# Minibinder variants against a Bacillus phage head-tail adaptor

The target is a phage head-tail adaptor from Bacillus.

Target sequence: MAIERHRKTYNDGFVSVIEKKTIRNATKKVIGYENVEIIKLRFAELSCREMDMQLVNSVGKQLDRKIETLYAPIFKRKDVDNLTLKLRGVSYSIIKADRFQNSMYFYLQKVGGLDDTERTD

Starting binder sequence: GSVRFRLNLRQLERLAELVRENAPRFADPEAAQGEADNLALYAENGRAELEADPAAAGEEGGEVEIEPPMSEEEWGVPGKSPEDIFRRLYEAAQ

Here is the predicted structure of the unmutated complex.
């Protein structure tokens, strides 16, 4: 249908989209992981509605936040299961991500603090 | 109410460049850089949509409206409101 003629307002801060990448030694053996910010987007926080919570609970998860961002083409190329969103100092896993026109809707569950340092022996 | 600025996609790209060039002068240069990236992304998405459906452009094809950032913590410059700063950059992008 018609092109959206104005950008929606995303004034609640920034969310960092972080990808967990494998670190390998010269023989391709996994020796650790690193977290890399692949994009930073402004976001708007949305209310978690009863229907949203029922959907999330049906798959055994907890909906802690719902946010909207601008759509980015990188989301076509990435598996959301490998992505973590960080906003306001807290990291979230993605329960579900839906695209609608120029927007992305992220349904988020808080994860514990991520340790970016891999211990070596 | 919110203030809206009308731009075509070329002007939006120019605004993104100006915000990026001026990022070091804002209260939070990293936030300003992020906004420039988001404006450029919005322009990229708009061009893709026009390419996919040129007939949907209408009489003012490719024009969009944006709202200025309003956060003093991110955009404050002594003596200037965020709206005034953004307006000057918007006018320079025309």
């Amino acid at each position: 249908m018609a092109i959206e003629r104005h950008r929606k307002t995303y004034n609640d801060g920034f969310v960092s989209v972080i990808e967990k990448k494998t670190i390998r030694n010269a023989t391709k053996k996994v020796i650790g992981y690193e977290n890399v910010e692949i994009i930073k987007l402004r976001f708007a926080e949305l209310s978690c509605r009863e229907m949203d919570m029922q959907l999330v609970n049906s798959v055994g998860k907890q909906l802690d936040r719902k946010i909207e961002t601008l759509y980015a083409p990188i989301f076509k190329r990435k598996d959301v299961d490998n992505l973590t969103l960080k906003l306001r100092g807290v990291s979230y896993s993605i329960i579900k991500a839906d695209r609608f026109q120029n927007s992305m809707y992220f349904y988020l569950q808080k994860v514990g603090g991520l340790d970016d340092t891999e211990r070596t022996d | 109410g919110s203030v809206r600025f009308r731009l075509n996609l070329r002007q939006l790209e120019r605004l993104a460049e100006l915000v990026r060039e001026n990022a070091p002068r804002f209260a939070d240069p990293e936030a300003a850089q992020g906004e420039a990236d988001n404006l450029a992304l919005y322009a990229e998405n708009g061009r893709a949509e026009l390419e996919a459906d040129p007939a949907a452009a209408g009489e003012e094809g490719g024009e969009v409206e944006i709202e200025p950032p309003m956060s003093e913590e991110e955009w404050g410059v002594p003596g200037k409101s965020p709206e005034d700063i953004f307006r000057r950059l918007y006018e320079a992008a025309q």

All structures and outcomes here are computed, with each verdict resting on a predicted interface's score rather than on a measurement.

## 1. E44L and V64K

With E44L in helix 2 and V64K in strand 2, the candidate is expected to be a weaker binder than the start. One edit trades an acid for a hydrophobic side chain, and the other adds a positive charge. Neither design is placed reliably on the target, so contacts cannot explain the loss. The start remains the incumbent.

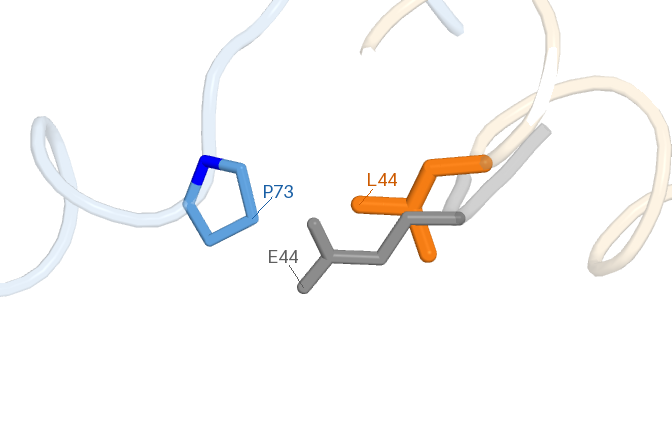
Binder edit E44L near target P73, with the old side chain in gray, the new one in orange and the target in blue. These views use one predicted model apiece and draw its polar contacts as dashes; the text follows the consensus of the predictions, so the two can differ.

## 2. Y42E

Y42E, in the binder's helix 2, lowers predicted affinity. The docking is uncertain before and after, so it is unclear whether losing the aromatic ring or gaining the charge matters more.

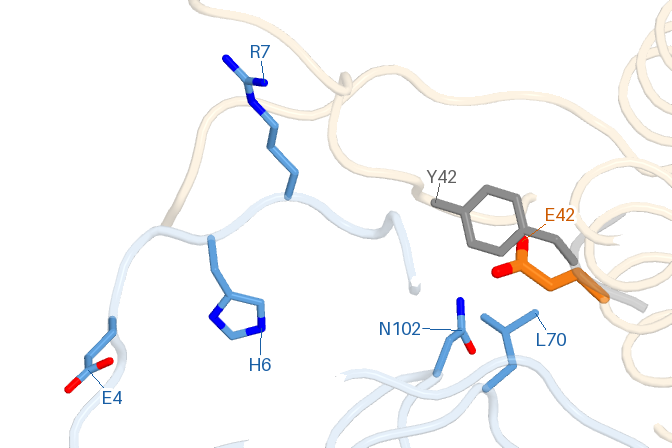
Binder edit Y42E with target E4, H6, R7, L70 and N102.

## 3. L41Q and E49D

The helix 2 pair L41Q and E49D is inferior to the incumbent by the score. A binder leucine becomes polar and an acid becomes shorter, but there are no dependable contacts, and neither edit can be blamed alone.

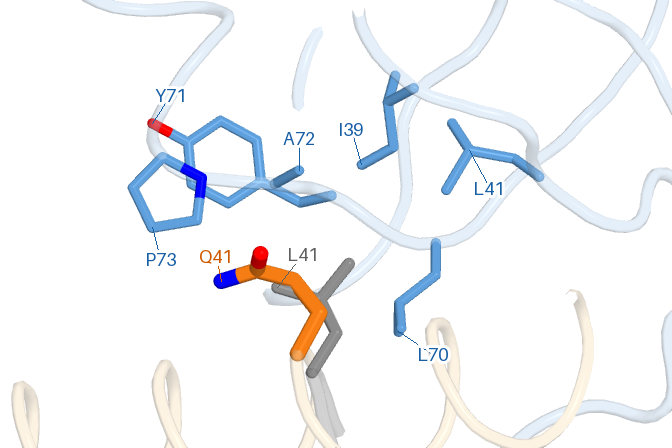
Binder edit L41Q with target I39, L41 and L70 to P73.

## 4. E65T

E65T, in the binder's strand 2, leaves predicted binding about the same. Threonine generally suits strands, yet the binding mode stays unresolved, and the edit is not kept.

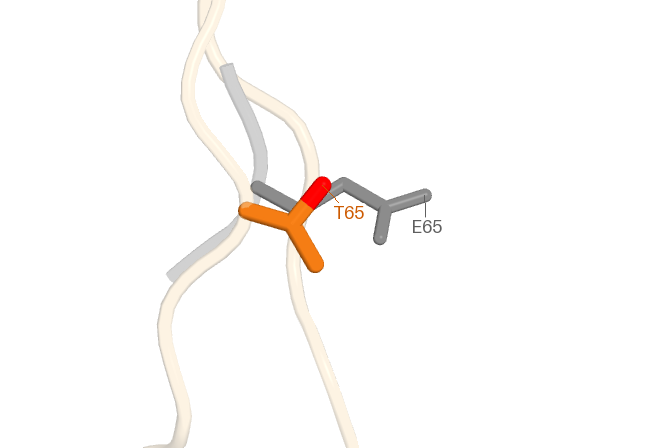
Binder edit E65T, with the old binder laid onto the new pose and no target residue near enough to draw.

## 5. V64I

V64I, also in strand 2, is predicted to be harmless but brings no gain. Whereas the incumbent has no settled position, this candidate rests its I64 against target R7. That contact comes without a clear advantage, so valine stays.

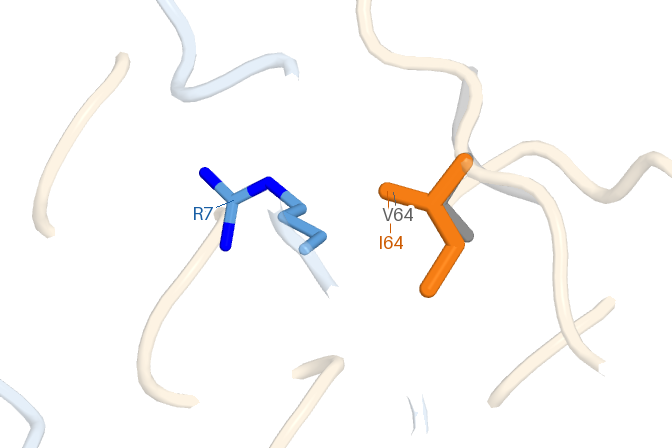
Binder edit V64I beside target R7, with the old binder laid onto the new pose.

## 6. E30Y and E49L

Combining E30Y and E49L makes predicted binding weaker. Two acids in the binder's helix 2 give way to more hydrophobic residues. Neither complex is certain enough to show why this hurts.

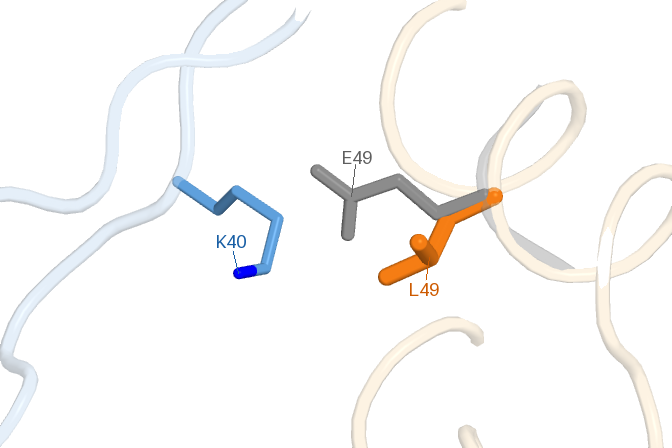
Binder edit E49L with target K40, the old binder overlaid on the new pose.

## 7. I66R

I66R is predicted to be harmful. It replaces a branched hydrophobic residue in the binder's strand 2 with a long, charged one. The strand may prefer isoleucine, though no trustworthy contacts support that inference.

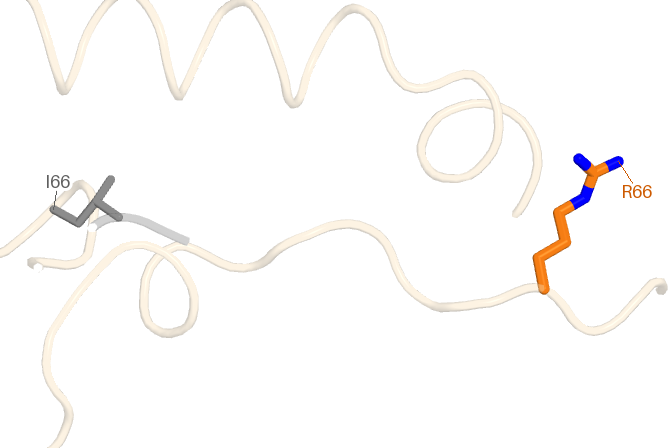
Binder edit I66R, with the old binder overlaid on the new pose and no target residue in range.

## 8. E35Q

With E35Q in helix 2, the candidate is about level with the incumbent by the score. The amide keeps the side chain's size and removes its charge, but the binder's placement remains uncertain. The edit is dropped.

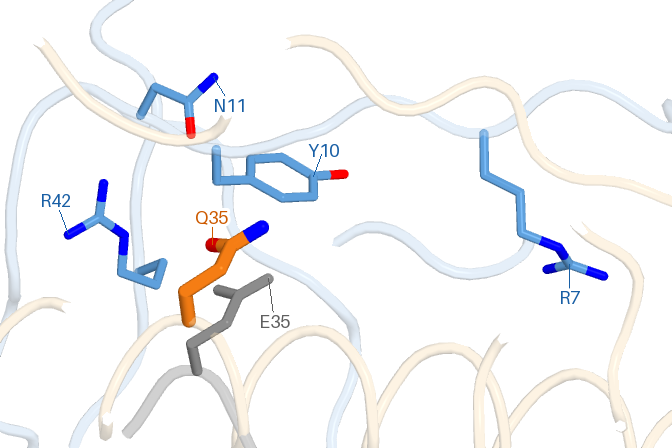
Binder edit E35Q with target R7, Y10, N11 and R42.

## 9. E49S and A56Y

When E49S in helix 2 is paired with A56Y in a binder loop, predicted affinity falls. One side chain shrinks and loses its charge while the other grows, and the uncertain docking leaves the cause open.

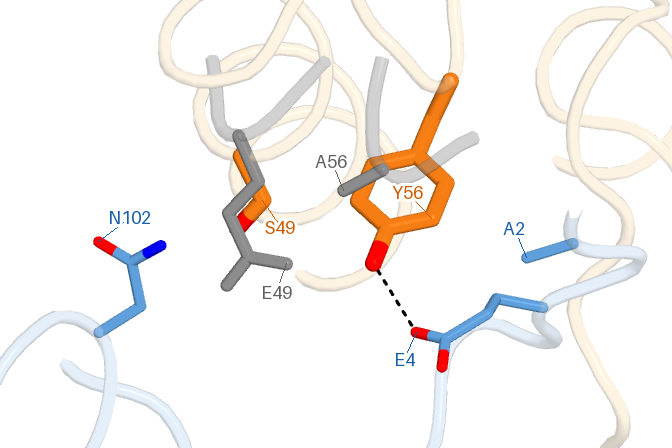
Binder edits E49S and A56Y with target A2, E4 and N102, the old binder laid onto the new pose.

## 10. E49Y

E49Y alone gives weaker predicted binding, again without reliable contacts. Every candidate replacing binder E49 has lost ground, which suggests that glutamate suits this helix 2 position, although only this one isolates it. The start is still the incumbent.

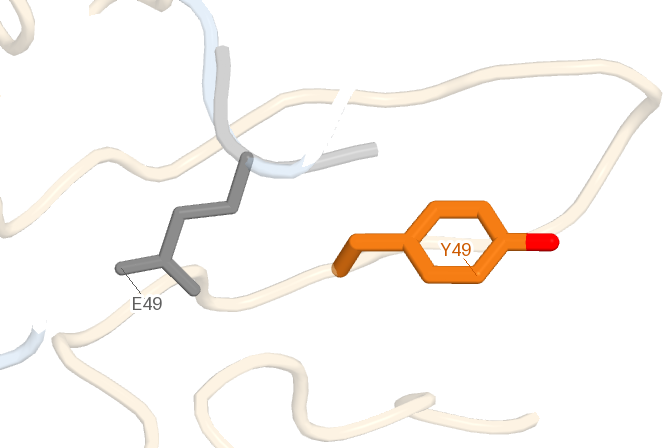
Binder edit E49Y, with the old binder laid onto the new pose and no target residue close enough to show.

## 11. D37N

D37N, in helix 2, is predicted to be helpful, and the candidate becomes the incumbent. The previously unsettled binder now has a defined position, with its N37 hydrogen bonding to the backbone of target K40. Asparagine is about the size of aspartate, but it is neutral and can donate a hydrogen bond, which plausibly suits the backbone of a target strand.

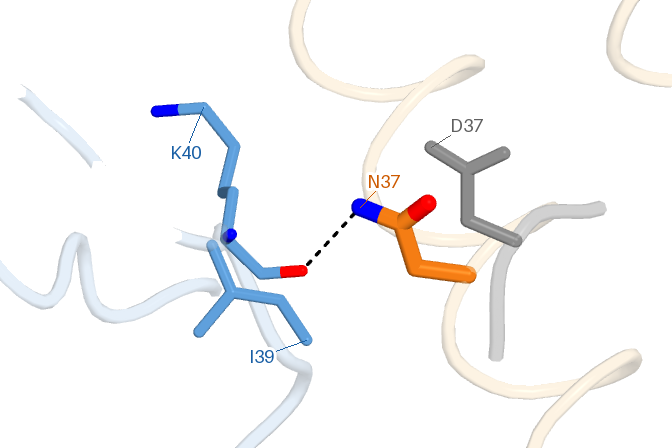
Binder edit D37N with target I39 and K40.

## 12. G46F and W75Y

Adding G46F and W75Y raises predicted affinity, and both are carried forward with D37N. In helix 2, binder G46 has no consistent partner, whereas F46 lies against target I3. In a binder loop, W75 grazes target R42, and its replacement Y75 grazes target F14. The new hydrophobic contact with I3 is a plausible source of the gain, but the edits are not tested separately.

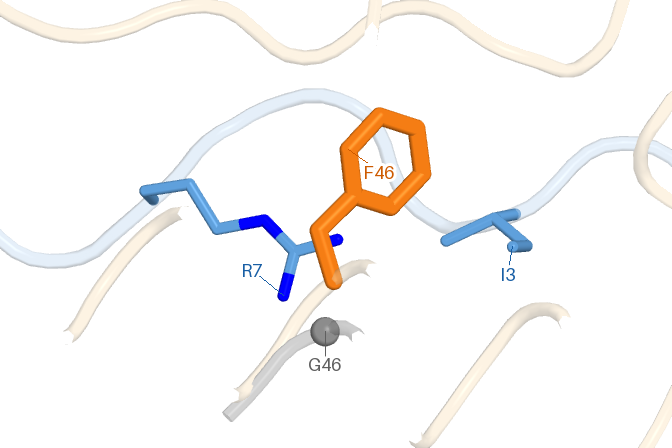
Binder edit G46F with target I3 and R7.

## 13. A56L

The loop edit A56L is inferior to the incumbent by the score. Binder A56 only brushes target M1 and I3, while leucine settles against target R5. Elsewhere, binder R4 loses its hydrogen bond to target H6, and binder E35 loses its packing against target R42. The larger side chain may gain its contact at the expense of the wider fit.

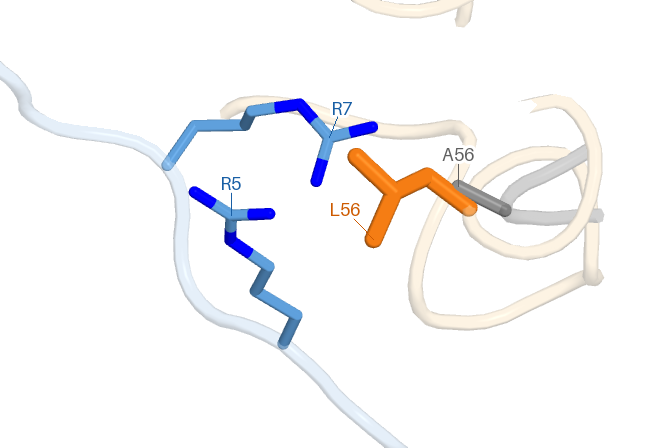
Binder edit A56L with target R5 and R7, the old binder overlaid on the new pose.

## 14. Y42R

With Y42R in helix 2, the candidate is expected to be a much weaker binder. In the incumbent, binder Y42 sits against target R7 and L70 and hydrogen bonds to the backbone of target K8. With arginine, the binder no longer docks convincingly. Since glutamate also fares poorly here, losing the tyrosine seems a better explanation than the sign of the new charge.

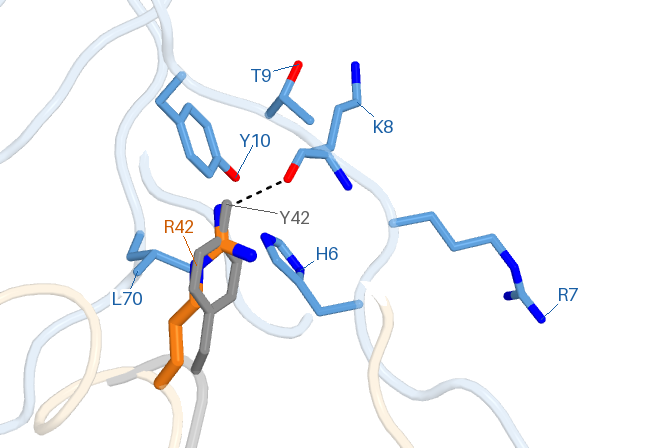
Binder edit Y42R with target H6 to Y10 and L70.

## 15. G34I

G34I, in helix 2, weakens predicted binding. Binder G34 makes only glancing contact with target F14 and K40. Isoleucine presses against both, and the binder shifts. Binder E30 and E35 gain salt bridges to target K40 and R7 respectively, and binder Y42 meets target N102.

However, binder N37 and Y42 lose their hydrogen bonds to the target backbone, and binder N38 no longer leans on target R42. Glycine probably permits a close approach that is worth more than the new contacts.

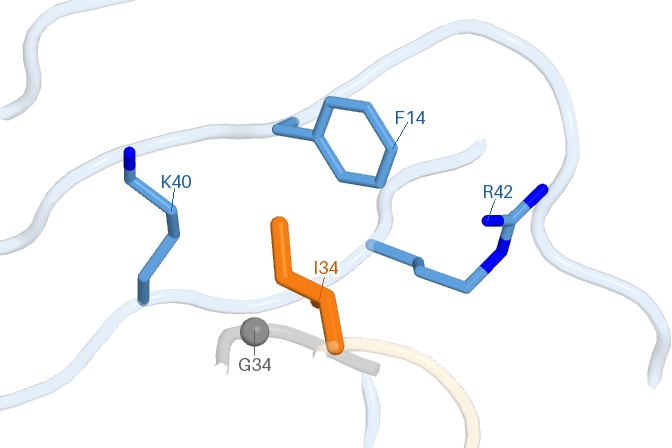
Binder edit G34I with target F14, K40 and R42.

## 16. L50Q and E67I

With L50Q in helix 2 and E67I in strand 2, predicted affinity falls sharply. The incumbent's L50 makes a hydrophobic contact with target I3, and its E67 lies against target T9 and hydrogen bonds to it. The candidate cannot be placed with confidence. Glutamine is a poorer hydrophobic partner and an isoleucine side chain cannot hydrogen bond, so either edit or both could be responsible.

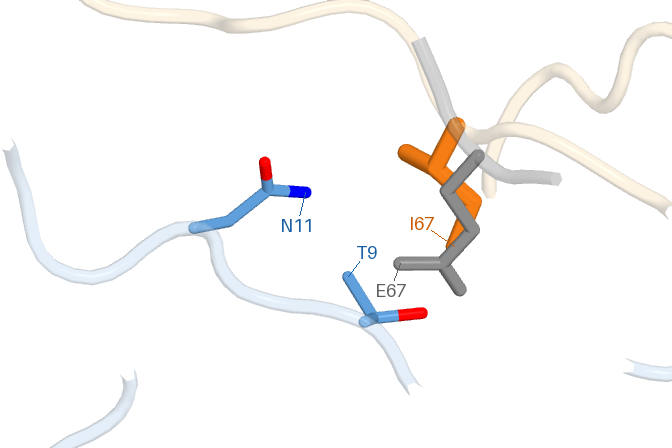
Binder edit E67I with target T9 and N11, the variant laid onto the earlier design's pose.

## 17. P68I

P68I, in strand 2, makes predicted binding much stronger, and this candidate takes over as the incumbent. Binder P68 only skims target N11, and I68 has no lasting target contact at all. The gains appear elsewhere: binder P69 now nestles against target N11 and R42, and binder Y75 hydrogen bonds to that same arginine. Binder R4 loses its hydrogen bond to target H6.

Proline restricts the backbone, while isoleucine favors an extended strand. The edit may therefore work indirectly, by letting nearby residues fit the target better.

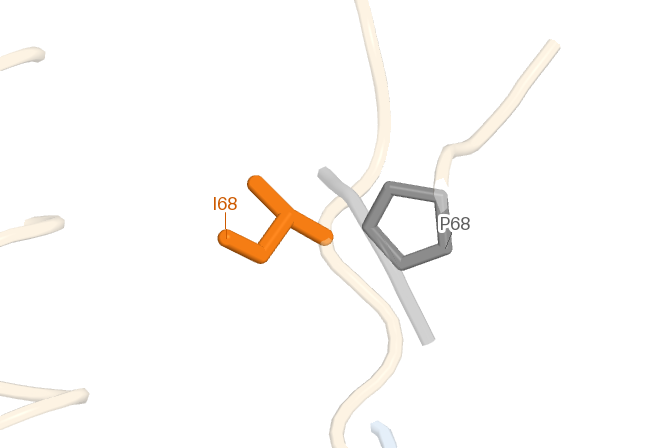
Binder edit P68I, with no target residue near enough to draw.

## 18. G34D

G34D, in helix 2, is predicted to be very harmful. Where glycine lightly touches target F14 and K40, aspartate contacts both more fully and forms a salt bridge with the lysine, but it also sits near the like charge of target E37. Binder N45 gains a hydrogen bond to the backbone of target Y71, and binder E67 gains one to target N11.

Against that, binder A31 leaves target F14, binder N37 loses its bond to the target K40 backbone, and binder E49 loses its salt bridge with target R7. Both replacements of G34 cost the N37 bond, so bulk is the likely shared problem, perhaps worsened here by repulsion.

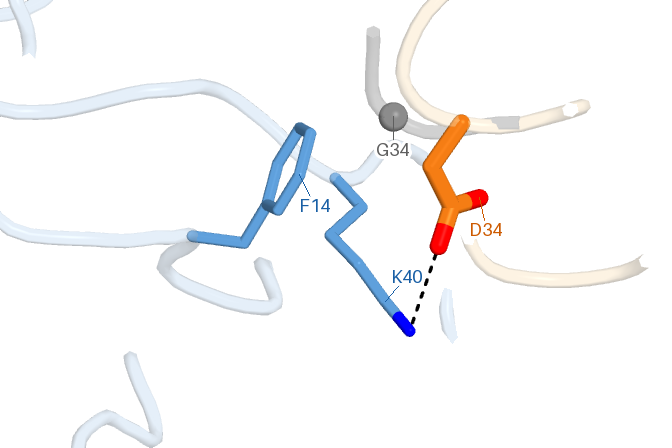
Binder edit G34D with target F14 and K40.

## 19. V64D

V64D, in strand 2, is far inferior by the score and is not kept. Binder V64 rests against target R5 and R7, and aspartate keeps those contacts while adding salt bridges to both. The contacts alone do not explain the loss. Aspartate is costly to remove from water and poorly suited to strands. A preference for a branched hydrophobic residue would also fit the neutral V64I and the loss with the pair containing V64K.

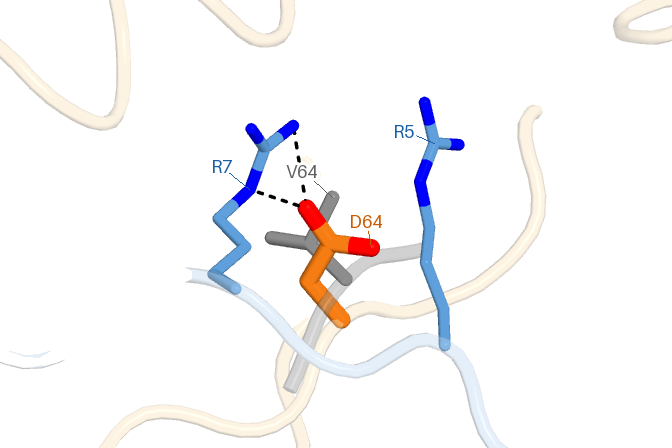
Binder edit V64D with target R5 and R7.

## Final design and what the target wants

The best design overall is candidate 17, which carries D37N, G46F, P68I and W75Y. It is expected to be a much stronger binder than the start, and its interface is predicted with confidence.

Final binder sequence: GSVRFRLNLRQLERLAELVRENAPRFADPEAAQGEANNLALYAENFRAELEADPAAAGEEGGEVEIEIPMSEEEYGVPGKSPEDIFRRLYEAAQ

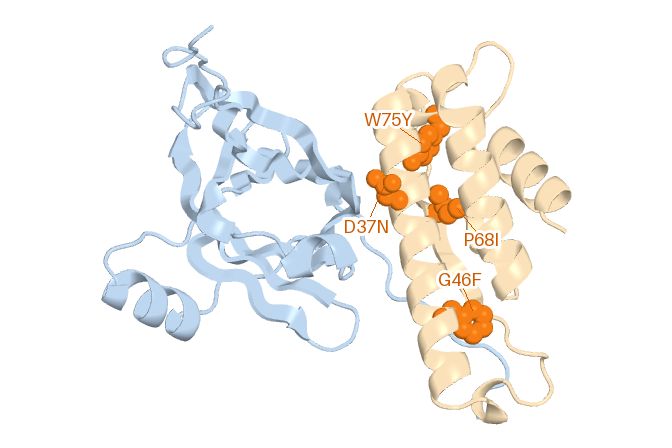
The final complex, with the target in pale blue, the binder in pale orange and side chains that differ from the start as orange spheres.

On the binder's helix 2, the predictions favor side chains that hydrogen bond to the target backbone: asparagine at 37 for target K40, and tyrosine at 42 for target K8, with its ring against target R7 and L70. Binder A31 and L41 supply nonpolar contact, the first with target F14 and the second with target L70 and A72. Binder E35 and E49 form salt bridges with target R42 and R7 respectively, although removing the charge at 35 makes little difference in the starting design.

The binder's strand 2 pairs with the target's N-terminal loop through backbone hydrogen bonds from binder E65 to target R5 and R7. Here the predictions favor branched hydrophobic residues at binder 64 and 66, and isoleucine over proline at 68, apparently for backbone shape. Binder E67 engages target T9, and binder P69 lies against target T9, N11 and R42. Binder F46 and Y75 are supported only as a pair, as is keeping L50 and E67.

The predictions disfavor added bulk at binder 34 and 56, charged replacements at 42, 64 and 66, and replacing E49. Extra salt bridges to this target's basic residues do not ensure stronger predicted binding, and preserving the close fit and the hydrogen bonds to its backbone appears to matter more.